The target was a Macro domain-containing protein.

Target sequence: MGGQWELIMAAVKQRGDLTLFHGDAIVNAANERMLGGGGVDGAIHRAAGPELLKFCKAVPEVSPGVRCPTGKACVTPGAMLPARHVIHSVGPVYKNAQTSAPLLESTYASCLDAAKKNNFTKIAFPAISCGVYGYPLGEAAEVSACAGCLVHSTHETHAFSLTVSSSHSQIAVRSCVKSGGTLKEIHFYLMSDEAIRAWQHAAESELQPAD

Starting binder sequence: ESKEERQQRQRFVLRFILSLVNESGLSPKNVLEVAIEFLESRGRGDLADTLRKIVSDEGVSAEEFYRLRDTLWDSYDELLEKIKERLRELRRRR

Folding the sequences together gives this model.
């Protein structure tokens, strides 16, 4: 009756989420303490197992109760994830576009900087700040497109290819191209049809075909 | 190895197999079979044995586990291609 085969077969029912992404890193929608939370943060910690929390606790506080300030990012090993690392990033609690967009732009820029510093090639993002932090999906998608780079892969160039993952979202990263980083693939894993439509709309605005 | 360590090593293997299933559509049993064959074809019967032990809920050393993990991480794309090839072979038979 081999119990391990039943365990593997039961796991077949888990498909199509950020925590199954294989690449250099997945981005976590973290809080400033980096000690776990709900939503994507909770899902990542559950999938990675308890060593992820140990890695997070090892990150020094930069001020009382803050391991990663809003607008910044911090890298840990990925513990038991298929991804090698986690980029923990802290987006803003939404107030309005004028005050929150620069912080969300900083958050994306910090993640891309972390990827550059670590020579990452493939990373995947959730919709940062769009859960309980209240960032409107359309505005967040536009910040993602503006903070990122629109990249068309050709035989001669190529900083990045756009990859549609299980969420059917297209991805543009301008900052990576301008910084000359190692990133080749940026994926977005979006958990609702509304989020997918918002990211598709923003990406289409950036991805106009050249003839 | 502690009971907790064993469970975490099984968690890694399970998640790794699921990632390959998700990207290919081949069944978990066949993905595992291809993974073992892949390791053996590379002269890494030691890592194939480590994988079998973890799947069978047998203990392995930390060194054995980390060597397997690093090899699986480094070989993911090549392994995925072999899995897709196996799926094409199975479909050709019906």

All structures and binding effects described here came from computation, and none was measured.

When R15V/K29R/D74E was introduced into the starting binder, the predicted verdict for binding was a large impairment. Binder R15, on the first helix, had rested against target A47 and P82, while D74, on the fourth, formed a salt bridge with target R84 and K29 only grazed target W5. The mutant could not be placed reliably, so the loss could not be traced to any one substitution.

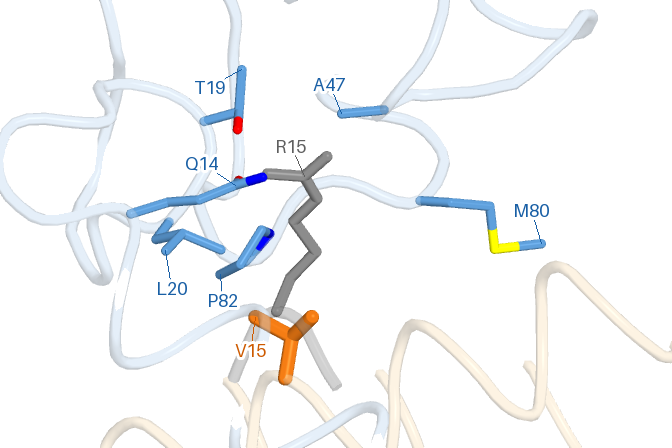
R15V near target L20, A47, M80 and P82, with the old side chain in gray, the new one in orange and target residues in blue. Each close-up shows one of several predicted models, with close polar atoms joined by dashes; the description keeps to bonds found in a majority of the models.

Once F12L/N22E/K29L was made, the binder was expected to grip the target far more loosely than the starting design did. Binder F12 had lain against target M80, whereas N22 and K29 were peripheral. A smaller leucine may have covered the methionine less well, but no dependable model of the complex emerged to test this.

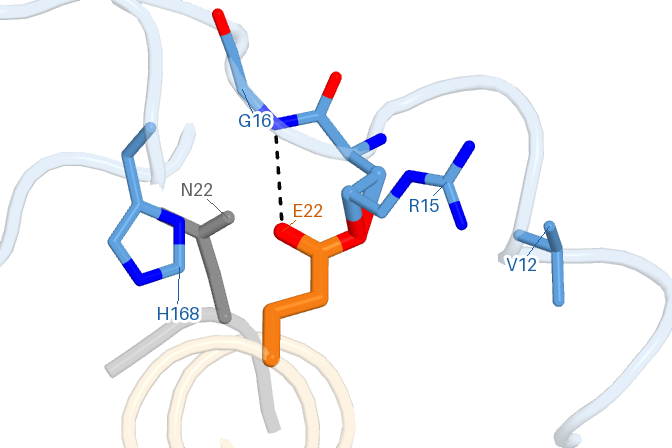
N22E near target V12, R15 and G16.

With R15N/L18R/Y76W introduced, the predicted affinity rose sharply. The binder shifted, and N15 kept the contact with target P82 while adding hydrogen bonds to the backbone of target A47 and M80. A short amide is well suited to meeting exposed backbone at close range. Binder R18 retained target L20 but gave up the leucine's contacts with A11 and V12, W76 lay against target H22 as the tyrosine had, and binder S19 now also packed against L20. The new hydrogen bonds offered a plausible explanation, although their contribution was not isolated. All three substitutions were carried forward.

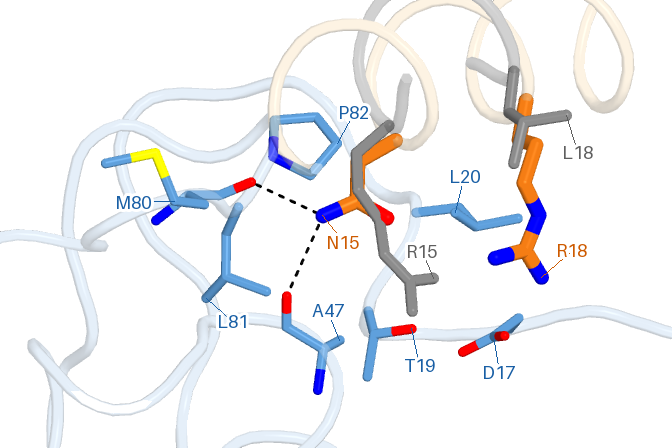
R15N and L18R with target L20, A47, M80 and P82.

For N15S/F16I/F65V, the computed verdict was a severe impairment relative to the best design so far. No reliable binding arrangement was found. Serine may have been too short to reproduce the asparagine's hydrogen bonds, and valine offered less surface than binder F65 had presented to target M80. Binder F16 had made only marginal contact.

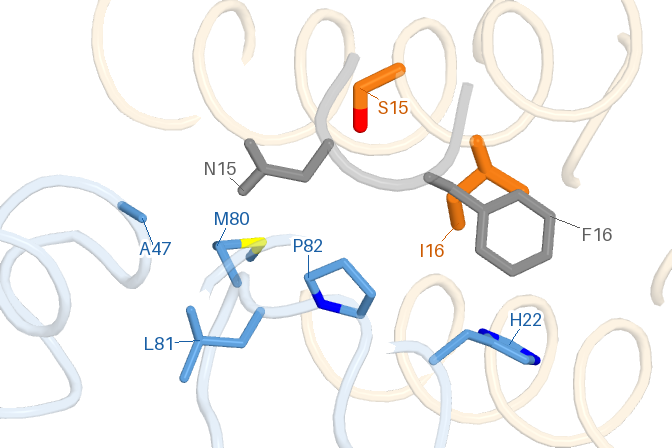
N15S and F16I near target H22, A47, M80 and P82.

After R11M/R18F/E23Q was made, the modelled grip was about as tight as that of the best design so far. In a shifted complex, binder M11 still touched target M80 but lost the arginine's contact with G49 and its hydrogen bond to the R46 backbone. Binder Q23 lost the salt bridge to target K13, while F18 spread from target L20 onto M9 and V12. Added hydrophobic packing may have offset the polar losses. The mutant was not retained.

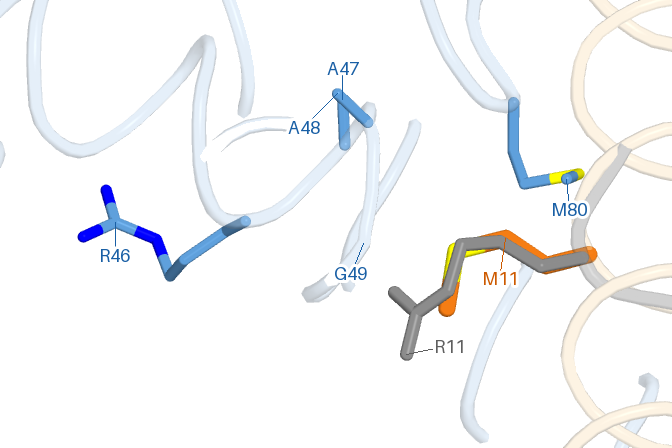
R11M with target R46, G49 and M80, the old binder laid onto the new pose.

With N15A/F16T/R18I in place, the predicted affinity fell steeply. Binder A15 touched target L20 and P82, but its methyl side chain could not make the asparagine's hydrogen bonds. T16 remained marginal, and I18 reached target A11 and R15 as well as L20. As the binder moved, its Q8 left target P50 and its R11 traded target R46 and G49 for a hydrogen bond to T19. Even with binder F12 gaining target L81 and P82, the new packing apparently did not compensate.

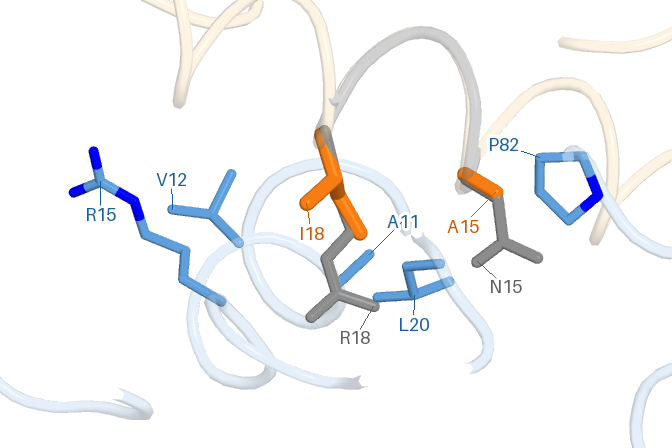
N15A and R18I with target A11, R15, L20 and P82, the old binder laid onto the new pose.

When N15R/F16I/V55A was introduced, the prediction was for greatly impaired binding. Restoring arginine removed the amide that had bonded to target A47 and M80, while binder V55, on the third helix, had no stable contact to lose. The mutant had no trustworthy placement. Since the starting binder had accommodated R15, the other substitutions may have contributed.

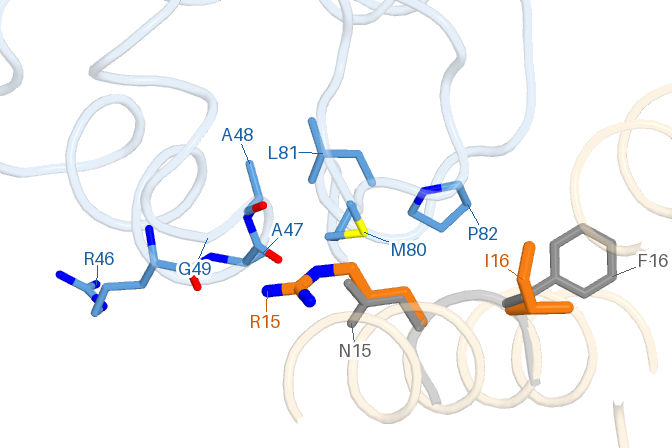
N15R and F16I near target A47, M80 and P82, the mutant laid onto the earlier design's pose.

Once Q8W/F65I was made, the expected grip was much looser than that of the best design so far. Binder Q8 had packed against target P50 and M80, and F65 against the same methionine. A bulky indole may have crowded this patch, or isoleucine may have replaced the flat ring poorly, but the complex was too uncertain to distinguish these possibilities.

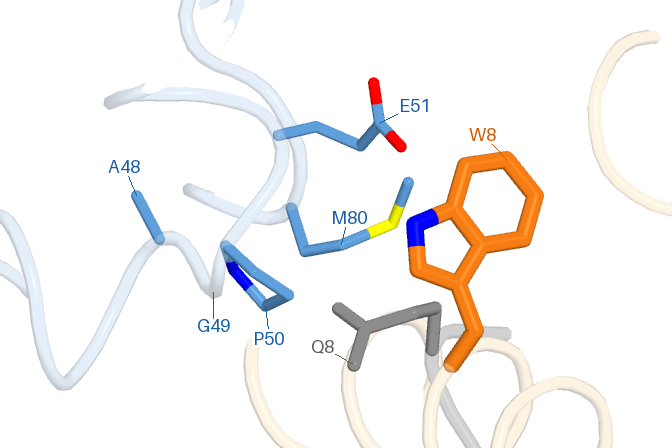
Q8W near target G49, P50 and M80, the mutant laid onto the earlier design's pose.

With R11I/E23H introduced, the computed affinity dropped substantially. The binder shifted, and I11 only brushed target A47 and M80, losing the arginine's hold on R46 and G49. Binder H23 replaced the salt bridge to target K13 with glancing contacts at L20, Q170 and Y189. The same polar interactions had been lost without net cost in R11M/R18F/E23Q, which suggested that the trouble here was the lack of compensating packing.

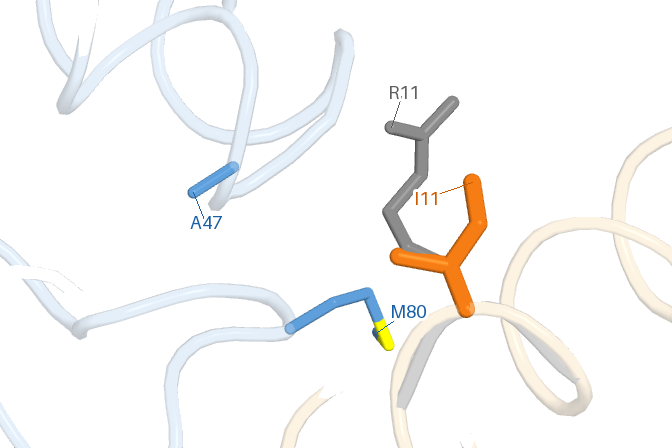
R11I with target A47 and M80, the old binder laid onto the new pose.

For N15I/R18F/W76S, the predicted verdict was again a large impairment. Isoleucine could not supply the side-chain hydrogen bonds of binder N15, and serine removed the ring that had rested on target H22. These seemed likelier causes than R18F, which had been tolerated earlier, although no credible complex was obtained.

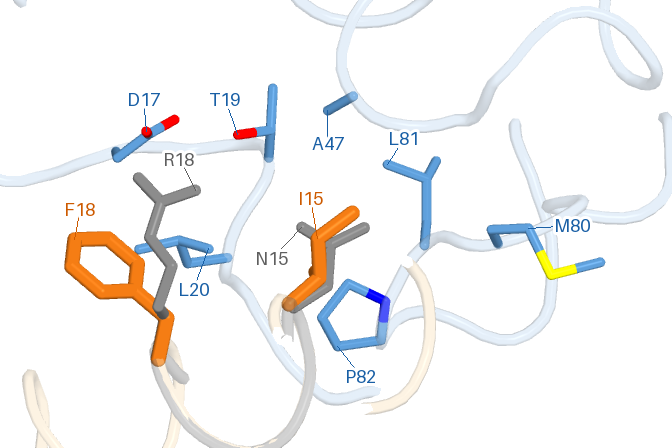
N15I and R18F near target L20, A47 and M80, the mutant laid onto the earlier design's pose.

After S19F/N22Q was made, the binder was predicted to hold the target far more loosely than the best design so far. Binder S19 had fitted against target L20 and P82 and hydrogen-bonded to the L20 backbone, whereas N22 made only faint contacts. The mutant could not be positioned with confidence. A phenyl ring lacks the hydroxyl and may have been too large for the serine's place.

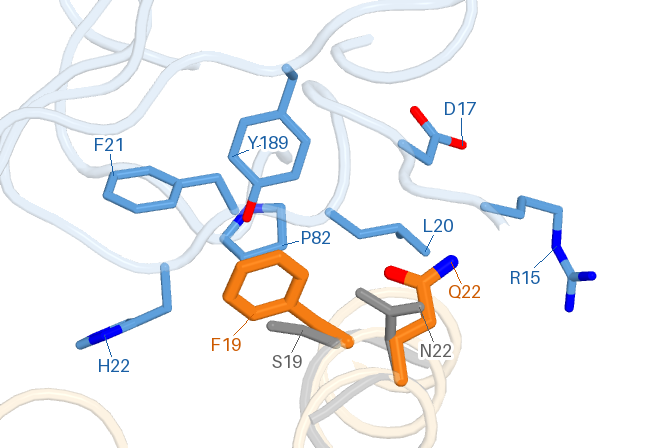
S19F and N22Q near target D17, L20 and P82, the mutant laid onto the earlier design's pose.

With R18A/E23Q/D77R in place, the modelled affinity fell heavily. Binder A18 touched target A11 and L20, Q23 lost the salt bridge to target K13, and R77 exchanged a slight contact with target K122 for a salt bridge to E185. Binder L14 and V21 gained packing against the target's N-terminal segment, but binder W73 lost its backbone hydrogen bond to target H22. This mixture of gains and losses did not clearly explain so large a decline.

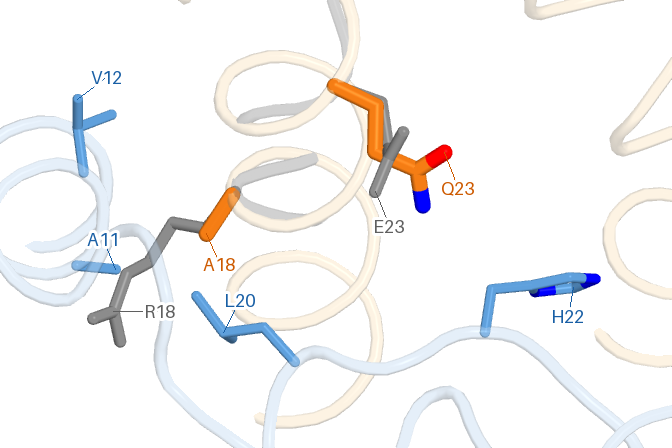
R18A and E23Q with target A11, L20 and H22, the old binder laid onto the new pose.

When N15L/R18F was introduced, binding was predicted to be severely impaired, and no reliable complex was found. Leucine is close to asparagine in size but cannot bond through its side chain to the backbone of target A47 and M80. Given the earlier tolerance of R18F, this suggested that binder position 15 needed polarity as well as fit.

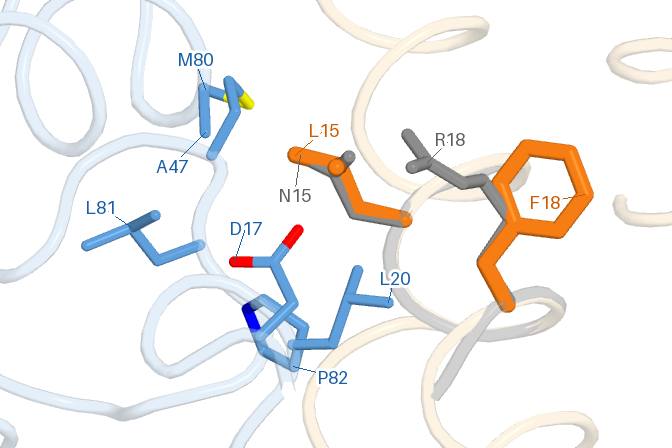
N15L and R18F near target L20, A47 and M80, the mutant laid onto the earlier design's pose.

Once R11W/R18F was made, the computed grip was much weaker than that of the best design so far. In a shifted complex, binder W11 packed against target R15, A47 and G49 and hydrogen-bonded to the A47 backbone, but left R46 and M80. Binder F18 again covered target M9, V12 and L20, while binder L14 gained target I8 and binder N15 bonded to target R15. These additions did not account for the decline, though losing M80, which methionine at position 11 had preserved, may have mattered.

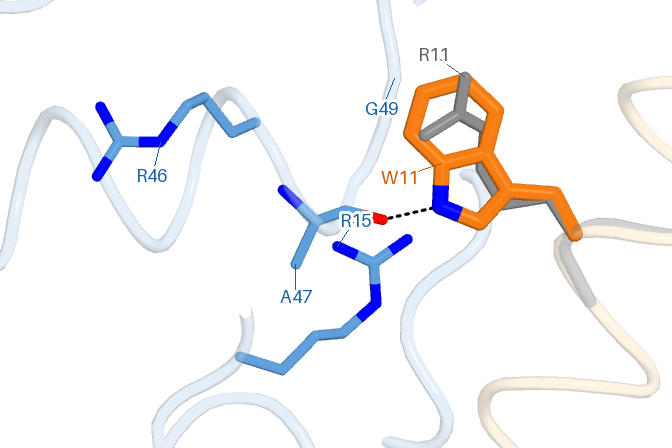
R11W with target R15, R46, A47 and G49, the old binder laid onto the new pose.

With Y66A/L72A introduced, the predicted affinity rose. Neither position, both on the binder's fourth helix, touched the target consistently before or after, so the contacts did not explain the gain. Alanine favors helices, and an indirect effect on the binder's fold was possible. Both substitutions were carried forward.

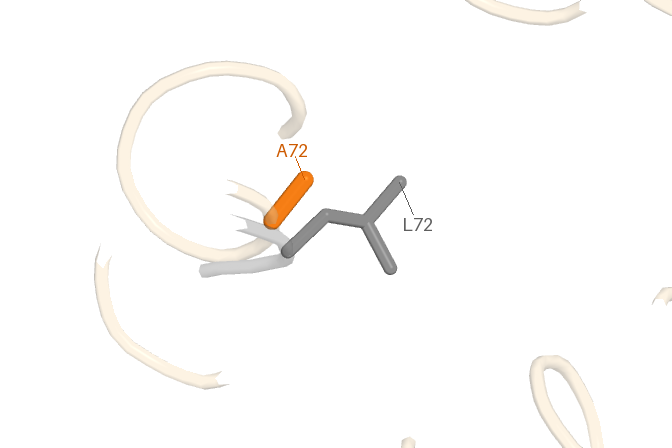
L72A, with no target residue close enough to be drawn.

For N22Q/D70Q/K84R, the computed verdict was an improvement over the best design so far. Binder N22 had only skimmed target L20, but the longer glutamine packed against G16 and L20 and hydrogen-bonded to the D17 backbone. Binder Q70 lightly touched target R84, the binder's own R84 made no stable contact, and binder R69 gained a hydrogen bond to the backbone of target A79. The glutamine's reach plausibly helped, though it was not tested alone, and the result pointed to S19F as the cause of the earlier loss with S19F/N22Q. All three substitutions were retained.

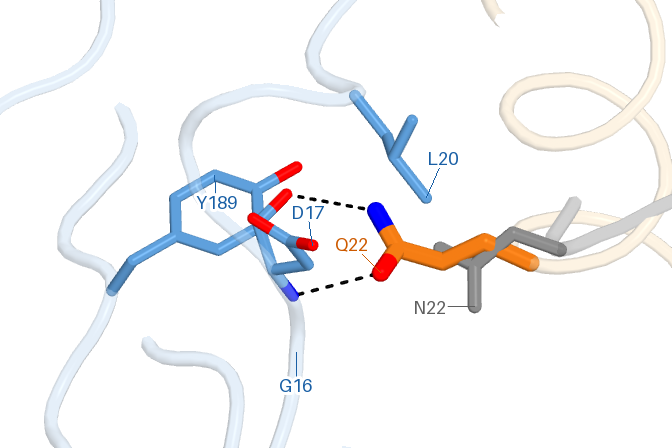
N22Q with target G16, D17 and L20.

After N15V/D74E/D77W was made, the expected grip was far looser than that of the best design so far. Valine removed the amide facing target A47 and M80, glutamate lengthened the binder's salt-bridge partner for target R84, and tryptophan added bulk near target K122. The complex could not be modelled reliably, but the loss was consistent with the other replacements of binder N15.

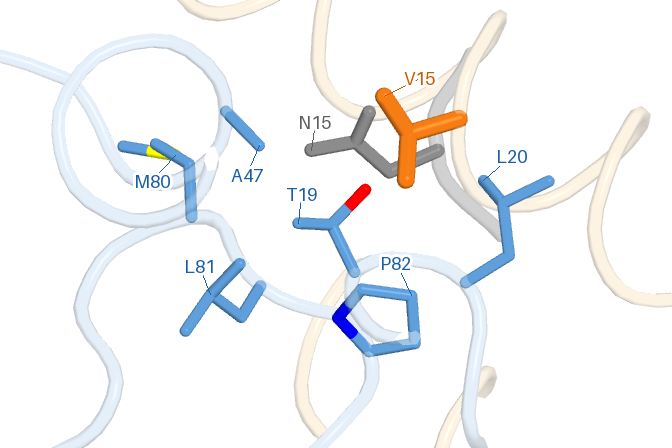
N15V near target A47, M80 and P82.

With R18L/R69K/W73Y introduced, the predicted affinity held steady. Binder L18 kept the contact with target L20, and K69 kept the hydrogen bond to the A79 backbone. Binder W73 had hydrogen-bonded to target H22 and P82 and rested on R84, whereas Y73 bonded to L81 and R84 and packed along P82, A83 and R84. Either aromatic residue thus appeared to suit this loop. The substitutions were not retained.

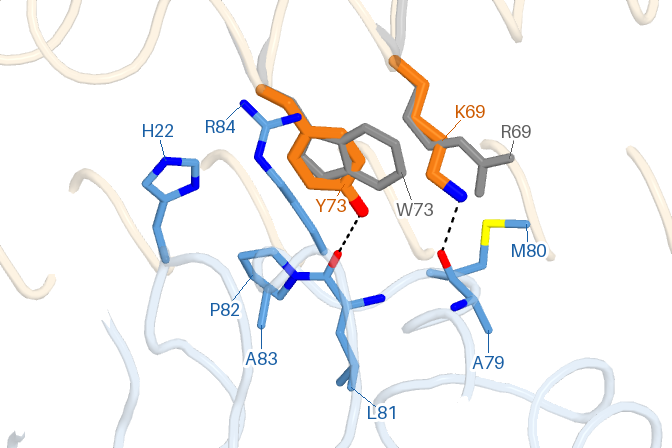
W73Y and R69K with target A79, L81, P82 and R84, the old binder laid onto the new pose.

The best design overall carried R15N/L18R/N22Q/Y66A/D70Q/L72A/Y76W/K84R. It had a confidently modelled interface and was predicted to bind far better than the starting design.

Final binder sequence: ESKEERQQRQRFVLNFIRSLVQESGLSPKNVLEVAIEFLESRGRGDLADTLRKIVSDEGVSAEEFARLRQTAWDSWDELLEKIRERLRELRRRR

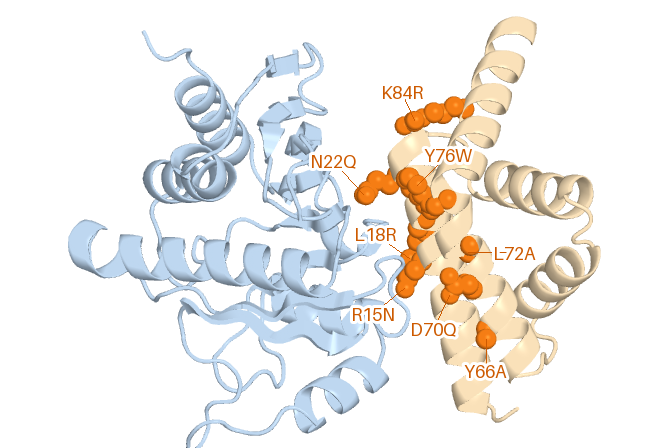
The final complex, with the target in pale blue, the binder in pale orange and side chains that differ from the start as orange spheres.

The predictions favored a binder whose first and fourth helices combined packing around target L20, M80 and P82 with hydrogen bonds to exposed target backbone. On the first helix, they favored asparagine at position 15 for target A47 and M80, a small serine at 19 for L20, and glutamine at 22 for D17. Target M80 was best served by keeping binder Q8, F12 and F65 and a long, flexible arginine or methionine at 11. Position 18 accepted arginine, leucine or phenylalanine against target L20, and the salt bridge from binder E23 to target K13 appeared dispensable when packing increased elsewhere. On the fourth helix, the favored designs had a basic residue at 69 for target A79, aromatic residues at 73 and 76 for the P82 loop and H22, and aspartate at 74 for target R84.

The predictions argued against replacing binder N15, placing bulky rings at 8 or 19, putting isoleucine or tryptophan at 11, and shrinking the aromatic residues at 12, 65 or 76. Because every mutant combined substitutions, each of these preferences remained an inference.